Interviewer: On this target, one residue catches the eye: F69, a greasy aromatic ring at the end of a helix, with charged residues around it. What are we looking at?

Designer: The target is YtxJ, a bacillithiol system redox-active protein from Bacteroidota, and the binder is an antibody Fv, a heavy and a light variable domain. In the starting model, H:Y52, H:L54, H:V55 and H:R102 all pack against the target's F69. Nearby, H:K31 forms a salt bridge with the target's E71, and L:R32 forms one with its D84.

Interviewer: How solid is that picture?

Designer: It is all computed: the structures are models, and each verdict on binding comes from a predicted score for the interface, not an experiment.

Interviewer: Then here are the sequences, with H: for heavy and L: for light. Residues are counted straight along each chain, not by an antibody numbering scheme.

Target: MTTEAGLADLIHRSYTVPCGIFKHSTRCSVSDMVKTRLEKRWQFTPDALEMYYLDLIRYRAVSNRIAEFFEVKHESPQLIVIKDGKVVYHNSHTAINAEELTQALTIGSE

Starting design, heavy then light: VH: QVQLVQSGAEVKKPGSSVKVSCKASGGTFGKYEISWVRQAPGQGLEWMGGIYALVSLINYAQKFQGRVTITADESTSTAYMELSSLRSEDTAVYYCAREHDRAGGETGFDVWGQGTMVTVSS VL: QSVLTQPPSVSGAPGQRVTISCTGGNSNSIRRRGVHWYQQLPGAAPKLLIYGNNKRPSGVPDRFSGSQSGTSASLAITGLQADDEADYYCQSGDKNSMNQFFGGGTQLTVL

Predicted starting complex, target first:
Amino acid sequence: MTTEAGLADLIHRSYTVPCGIFKHSTRCSVSDMVKTRLEKRWQFTPDALEMYYLDLIRYRAVSNRIAEFFEVKHESPQLIVIKDGKVVYHNSHTAINAEELTQALTIGSE
Amino acid sequence: QVQLVQSGAEVKKPGSSVKVSCKASGGTFGKYEISWVRQAPGQGLEWMGGIYALVSLINYAQKFQGRVTITADESTSTAYMELSSLRSEDTAVYYCAREHDRAGGETGFDVWGQGTMVTVSS
Amino acid sequence: QSVLTQPPSVSGAPGQRVTISCTGGNSNSIRRRGVHWYQQLPGAAPKLLIYGNNKRPSGVPDRFSGSQSGTSASLAITGLQADDEADYYCQSGDKNSMNQFFGGGTQLTVL
Repeated sequence: MTTEAGLADLIHRSYTVPCGIFKHSTRCSVSDMVKTRLEKRWQFTPDALEMYYLDLIRYRAVSNRIAEFFEVKHESPQLIVIKDGKVVYHNSHTAINAEELTQALTIGSE
Repeated sequence: QVQLVQSGAEVKKPGSSVKVSCKASGGTFGKYEISWVRQAPGQGLEWMGGIYALVSLINYAQKFQGRVTITADESTSTAYMELSSLRSEDTAVYYCAREHDRAGGETGFDVWGQGTMVTVSS
Repeated sequence: QSVLTQPPSVSGAPGQRVTISCTGGNSNSIRRRGVHWYQQLPGAAPKLLIYGNNKRPSGVPDRFSGSQSGTSASLAITGLQADDEADYYCQSGDKNSMNQFFGGGTQLTVL
């Protein structure tokens, strides 16, 4: 995801399938570690969750817009999951984990 | 606290267009949806479309796709609805309405404008 | 045609309880997106009474309540008063888009 127009499309998409935004810095080893750990435990099909990666070094303005629109304080790394245009999960740093995300998506789908 | 003030009543001929304004005051503009809802005399409420100005997100009801244009100007905190190719059945009160809180989930339209009567007659 | 079906009218005497139903058609919109309820007094803009199935905005008395079960939602008004005579609308979102739908409206008459 690279532009604010891409954010509008993601929000639209979230009414069909949950959309995740993973904010990361390509210069930060904590971001790399968290991303790798999440990917190793990833059990979602594209039909269950669509994941979008946001490079904070290149796209800080988009990251700030996300924080403003969804009212979720910017952190890095950060995962925000959107369903029906609403945040149903967010967490940051080493607290991001796939099991918690699975719970949030199950509750939010009811 | 938050108020939506709409432009005044209009009388239009068939085939013309109308543009109704909705000025927001007393709150953050753009991150909440401003929707347009119309009501023909003696009839129910009909959602026409809405806009989130902060992210340029616009959605239209299928019935009005191609005839309605919704825009916003953040510098004046004003949303606009333009309806083209007017017909007599477009005679209605046109409301703008605002969703309350994004982070708390959907809250319905908790702030409404006063309504703008648009009369389409030959 | 409306995705949300409401009875065209209901009536009750002062002090009584009335309910107004709102039934989703062939979708899980009510179940997934929830239901909001509006009161429209004659000559006035609609006013939000209930949001998210059962939550009341500040200033709405607790004799107005909402509930949801499956593809159906209900607005209940207890202690009916003469100035409750109005039109009532339910609203929900489309299950797959940002689109919004209102029910056809219910005219409440206080006898």

Interviewer: That start is our first working design. One candidate carries the edits H:R102F and H:G105S. Were it built, would it beat the working design at binding?

Designer: Probably not; it is predicted to fall short. H:R102 packs on the target's F69 and hydrogen-bonds to the backbone of G85, while H:G105 only grazes K86. The candidate's own pose is too uncertain to read. Phenylalanine could still meet F69, but its side chain cannot hydrogen-bond to G85, which may be the cost. The working design stays.

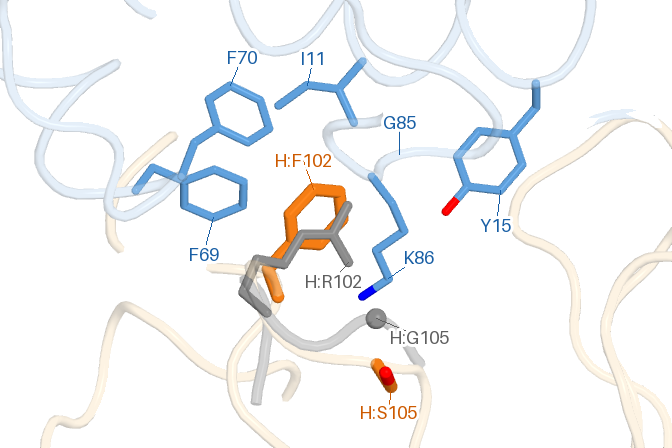
H:R102F and H:G105S, with the old side chains in gray, the new ones in orange and the target's residues, including F69, G85 and K86, in blue. Here and below, any dashes link polar atoms that lie close in one sampled model; the text counts only contacts that most of the models share.

Interviewer: Next, H:A103Y with L:S97V. Does this candidate bind more or less avidly?

Designer: Far less avidly, by prediction. Both original residues are small and sit at the edge of the contact, H:A103 near the target's F70 and E71, L:S97 near Y15. The new arrangement isn't modelled reliably. A bulky tyrosine may simply be too large for its spot, but the two edits can't be separated. Neither is kept.

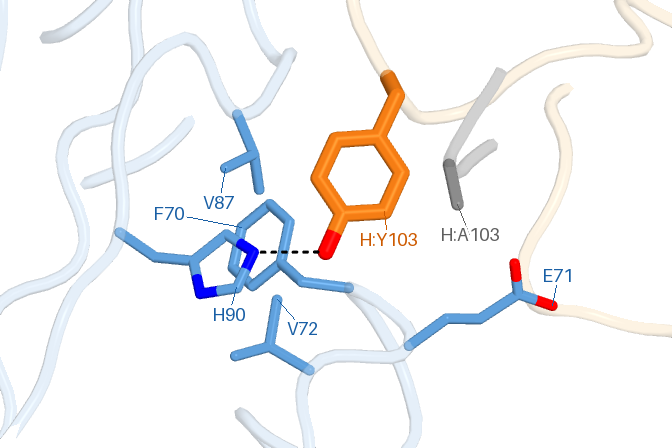
H:A103Y near the target's F70, E71 and V87.

Interviewer: The next candidate has three edits: H:K31I, H:S56E and H:G105D. Is predicted binding better or worse?

Designer: Much worse. H:K31 packs on the target's E71 and pairs with its charge; H:S56 lightly touches A8, and H:G105 lightly touches K86. No trustworthy pose shows what replaces them. Isoleucine carries no charge, so the salt bridge to E71 has to go, a likely part of the loss. The working design is unchanged.

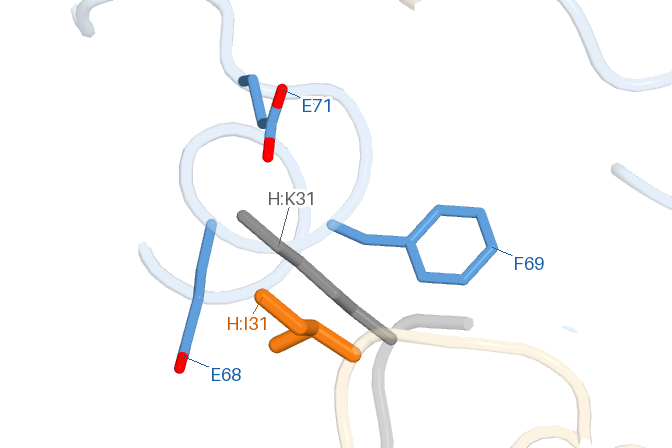
H:K31I, laid onto the working design's pose, beside the target's E68, F69 and E71.

Interviewer: What about H:D101K, L:R32V and L:M98L together? Would that candidate win if built?

Designer: Probably not; it is expected to fall far short. L:R32 hydrogen-bonds to the backbone of the target's Y15 and forms a salt bridge with D84. L:M98 packs on H12 and Y15, and H:D101 sits near E71, acid facing acid. The new contacts can't be read with confidence. Valine can make neither of arginine's polar contacts, which probably hurts, even though lysine at 101 looks sensible on charge. All three edits are dropped.

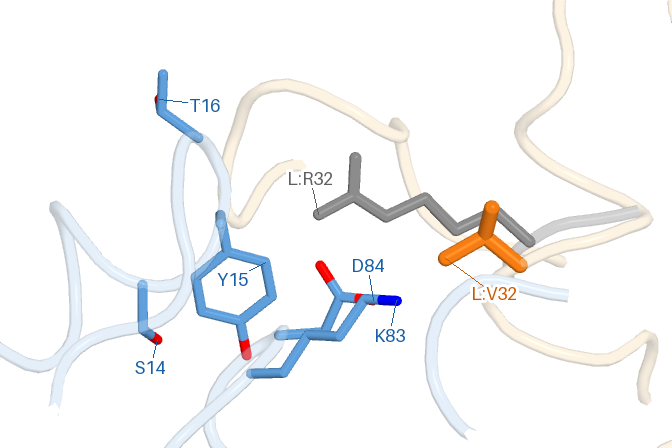
L:R32V, laid onto the working design's pose, by the target's Y15 and D84.

Interviewer: Now H:L54F with L:R33P. More avid or less?

Designer: Far less avid, the prediction says. H:L54 nestles against the target's R65, E68 and F69, and L:R33 packs on Y15. The model of the candidate is too unsure to show where the new side chains go. The larger phenylalanine may not fit where leucine did, though the proline could equally be to blame. The working design holds.

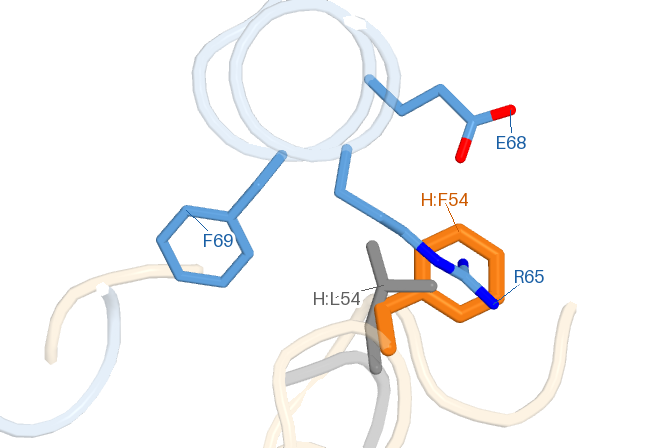
H:L54F against the target's R65, E68 and F69.

Interviewer: Same heavy-chain position, different residue: H:L54I, plus L:S97D. Better or worse?

Designer: Worse, by prediction, though not drastically. H:L54 has the same three target neighbors as before, and L:S97 lightly touches the target's Y15. Again the candidate's pose can't be relied on. Isoleucine is as greasy as leucine, so the contacts don't explain the drop. Neither edit is carried forward.

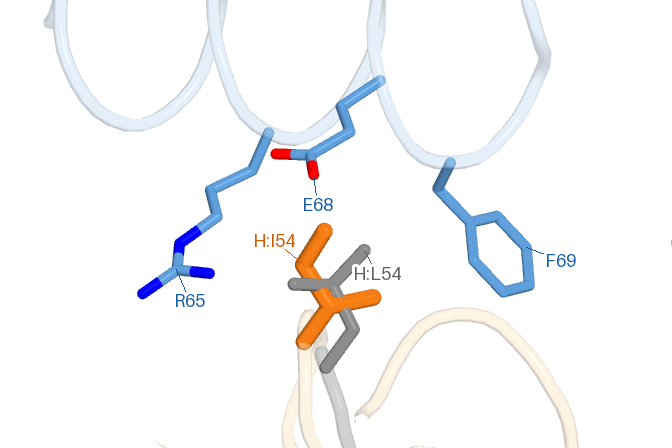
H:L54I against the target's R65, E68 and F69.

Interviewer: Then H:L57A and H:G105S. Built as a protein, would this candidate beat the working design?

Designer: Most likely, yes, according to the prediction. H:L57 packs on the target's A8, I11 and H12; the alanine keeps only A8. H:S105 still just brushes K86, as glycine did. Meanwhile the backbone of neighboring H:I58 gains a hydrogen bond to H12. Perhaps the smaller side chain lets the loop sit closer, but the edits came as a pair. Both are kept, and this is the new working design.

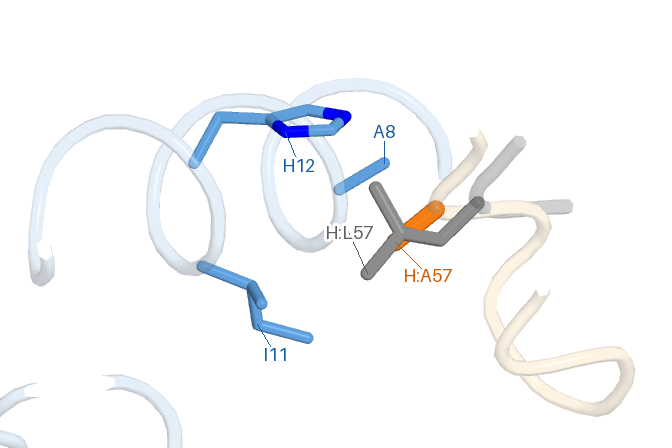
H:L57A next to the target's A8, I11 and H12.

Interviewer: On top of that, H:H100Y, H:G104S and L:K95D. More or less avid?

Designer: Equally avid, as far as the prediction can tell. Residue H:100 has no steady contact with the target before or after. H:G104 grazes the target's K86, V87 and V88, and serine keeps only K86. L:95 lightly touches Y15 either way. Little contact changes, which fits the even result. The working design stays.

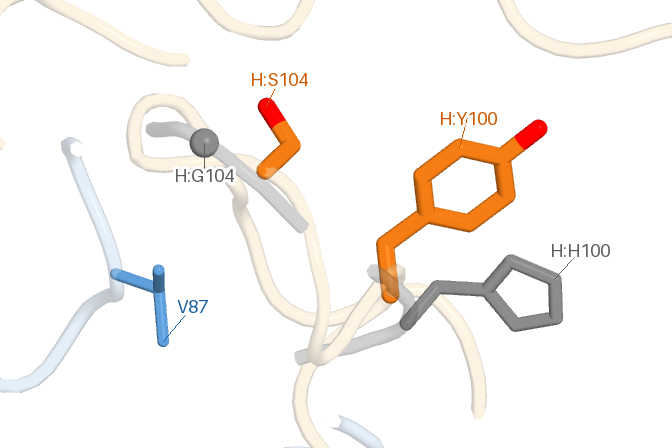
H:G104S and H:H100Y, with the target's V87.

Interviewer: H:R102F returns, now with H:G104S and H:E106K. Is predicted binding better or worse?

Designer: Worse. H:R102 packs on the target's F69 and hydrogen-bonds to the backbone of G85, with the like charge of K86 close by. The phenylalanine packs on F69 and G85 but loses that hydrogen bond, a plausible cost. H:S104 has no steady contact, and H:106 lightly touches K86, where the original glutamate also met D84. Nothing is carried forward.

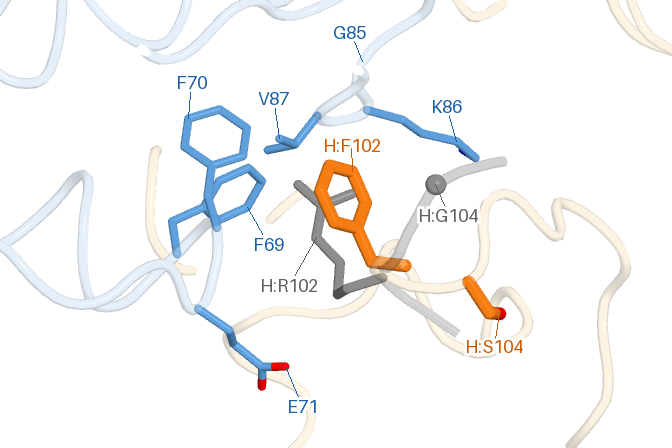
H:R102F and H:G104S around the target's F69, G85 and K86.

Interviewer: H:S56D, H:I58P and H:N59S come next. Would that candidate come out ahead if made?

Designer: Probably not; it is predicted to fall short. Yet the contacts look no poorer. H:56 and H:59 still lightly touch the target's A8 and H12, and the backbone bond from H:58 to H12 remains. H:Y52 even gains packing on I11 and a hydrogen bond to Y15, and H:A57 reaches H12. The contacts leave this drop unexplained. The working design is unchanged.

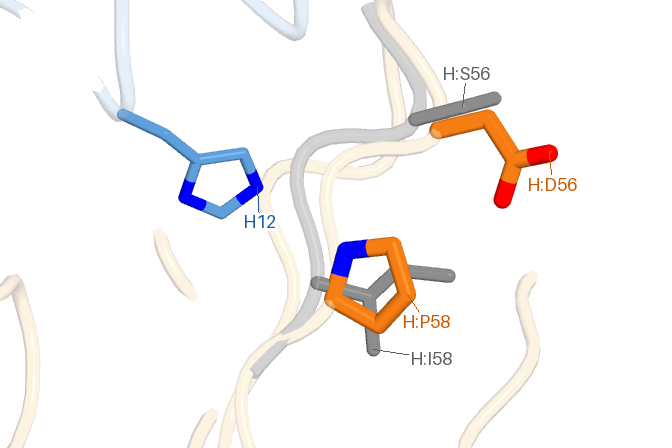
H:I58P and H:S56D near the target's H12.

Interviewer: Three edits in one heavy-chain loop: H:A103K, H:G104S and H:E106K. More avid or less?

Designer: More avid, by prediction. H:K103 lightly touches the target's K86 and V87, where alanine had no steady contact; H:S104 grazes K86, and H:K106 moves from D84 and K86 to E110. The larger change is next door: H:R102 leaves F69 and G85 to pack on E71 and form a salt bridge with it, and H:Y52 gains a hydrogen bond to K86. Pairing arginine with an acid instead of leaving it near a lysine probably helps. No single edit can claim the gain. All three are kept, giving a new working design.

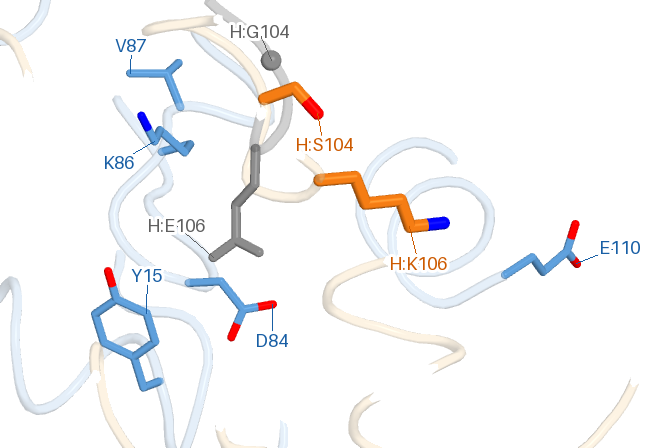
H:G104S and H:E106K near the target's D84, K86 and E110.

Interviewer: Against that, H:S56D, H:H100Y and H:R102F. Better or worse?

Designer: Much worse, the prediction says. H:R102 pairs with the target's E71, and its backbone hydrogen-bonds to K86; the phenylalanine has no steady contact. H:E99 also loses its salt bridge with K86. H:Y100 merely touches E71, and H:D56 still grazes A8. Losing two charge pairs is a likely reason. The working design stays.

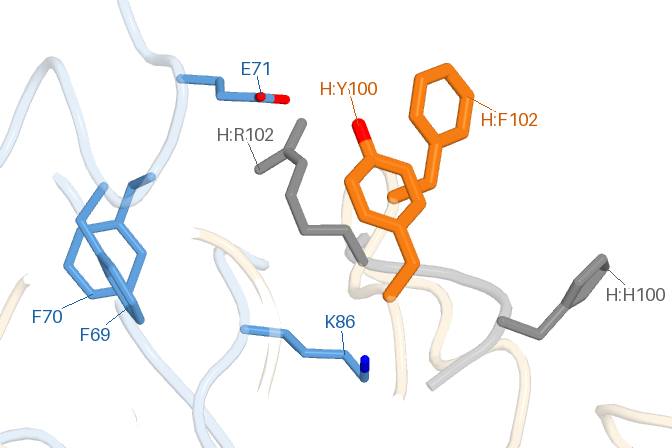
H:R102F and H:H100Y beside the target's F69, E71 and K86.

Interviewer: H:S56D and H:R102F again, this time with L:S29F. Would it win if built?

Designer: Probably not; a large shortfall is predicted. The starting contacts are the same at H:56 and H:102, and L:S29 has no steady contact with the target. This time the pose is too doubtful to interpret. Phenylalanine can't form the salt bridge to E71, which may contribute. None of the edits is kept.

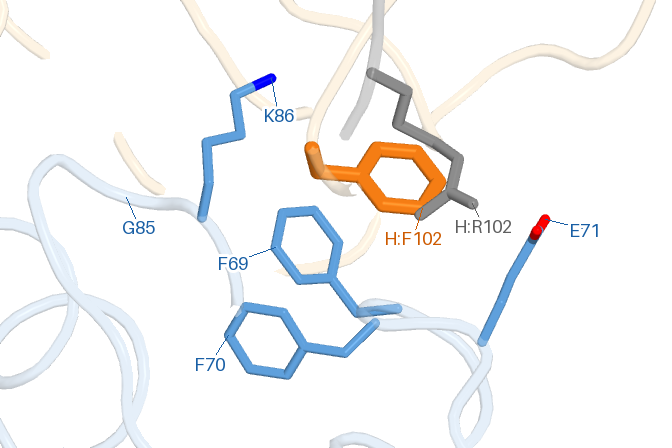
H:R102F, laid onto the working design's pose, near the target's E71 and K86.

Interviewer: How about H:Y52K with H:R102H: more avid, or less?

Designer: Less avid, by prediction. H:K52 still packs on the target's F69, but tyrosine's hydrogen bond to K86 gives way to two like charges close together. H:H102 keeps a hydrogen bond to E71 and the backbone bond to K86, without the salt bridge. H:A57 also loses its packing on A8. The poorer charge match is a reasonable suspect. The working design holds.

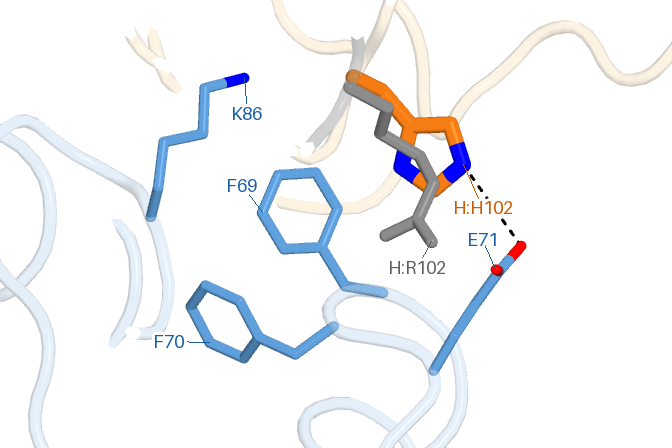
H:R102H by the target's E71 and K86.

Interviewer: And H:E33L with H:R102F? Better, or worse?

Designer: Neither; predicted binding is about unchanged. H:33 has no steady contact either way. H:F102 loses the salt bridge but still packs on the target's E71 and keeps the backbone bond to K86. H:K31 swaps packing on E68 for F69, and H:V55 lets go of R65. The contacts that remain may make up for the lost charge pair. With no gain, the working design stays.

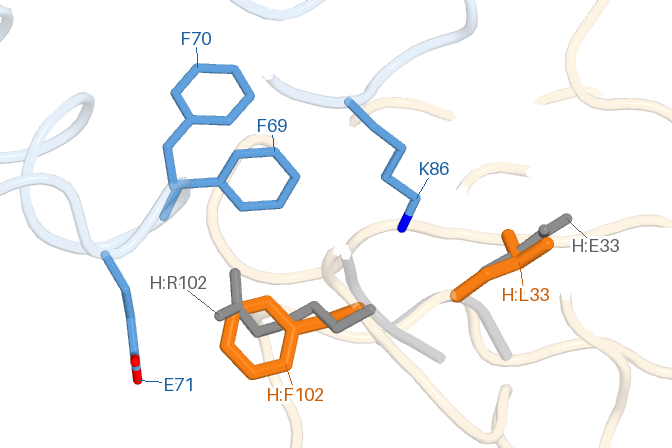
H:R102F and H:E33L, with the target's F69, E71 and K86.

Interviewer: So which design finishes on top?

Designer: The one carrying H:L57A, H:G105S, H:A103K, H:G104S and H:E106K. It is predicted to bind far better than the start, with moderate confidence in its interface.

Final design, heavy then light: VH: QVQLVQSGAEVKKPGSSVKVSCKASGGTFGKYEISWVRQAPGQGLEWMGGIYALVSAINYAQKFQGRVTITADESTSTAYMELSSLRSEDTAVYYCAREHDRKSSKTGFDVWGQGTMVTVSS VL: QSVLTQPPSVSGAPGQRVTISCTGGNSNSIRRRGVHWYQQLPGAAPKLLIYGNNKRPSGVPDRFSGSQSGTSASLAITGLQADDEADYYCQSGDKNSMNQFFGGGTQLTVL

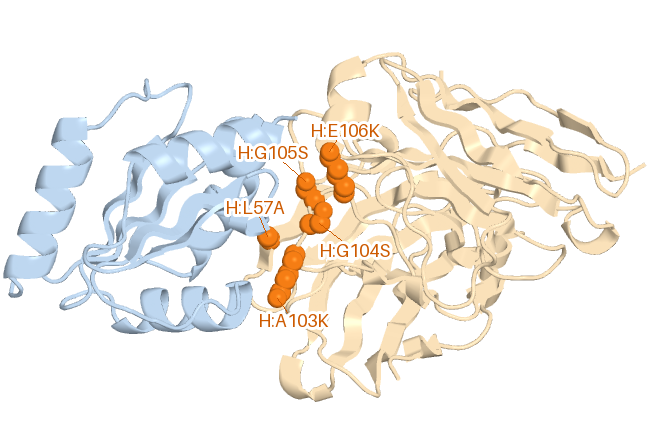
The whole final complex, target in pale blue and binder in pale orange, with the side chains that differ from the start as orange spheres.

Interviewer: What does this target want from a binder?

Designer: The predictions favor greasy side chains around F69: H:L54 and H:V55, with H:Y52 adding a hydrogen bond to K86. Both replacements at H:54 came out worse, though each had a companion edit. They also favor basic residues facing the target's acids: H:K31 and H:R102 at E71, L:R32 at D84. H:R102 is the less certain case, since phenylalanine there ranged from even to far worse. Near H12, a small residue at H:57 looks acceptable, perhaps helpful, while L:M98 covers H12 and Y15.

Interviewer: And what should be avoided?

Designer: Be wary of giving up the charge pairs at E71 and D84, of placing a lysine at H:52 near K86, and of acids at H:56, which appeared only in losing candidates, always in company. Bulk at H:103 is not ruled out: tyrosine was in a loser, lysine in a winner. All of this is prediction, and whether any of these designs really binds is still unknown.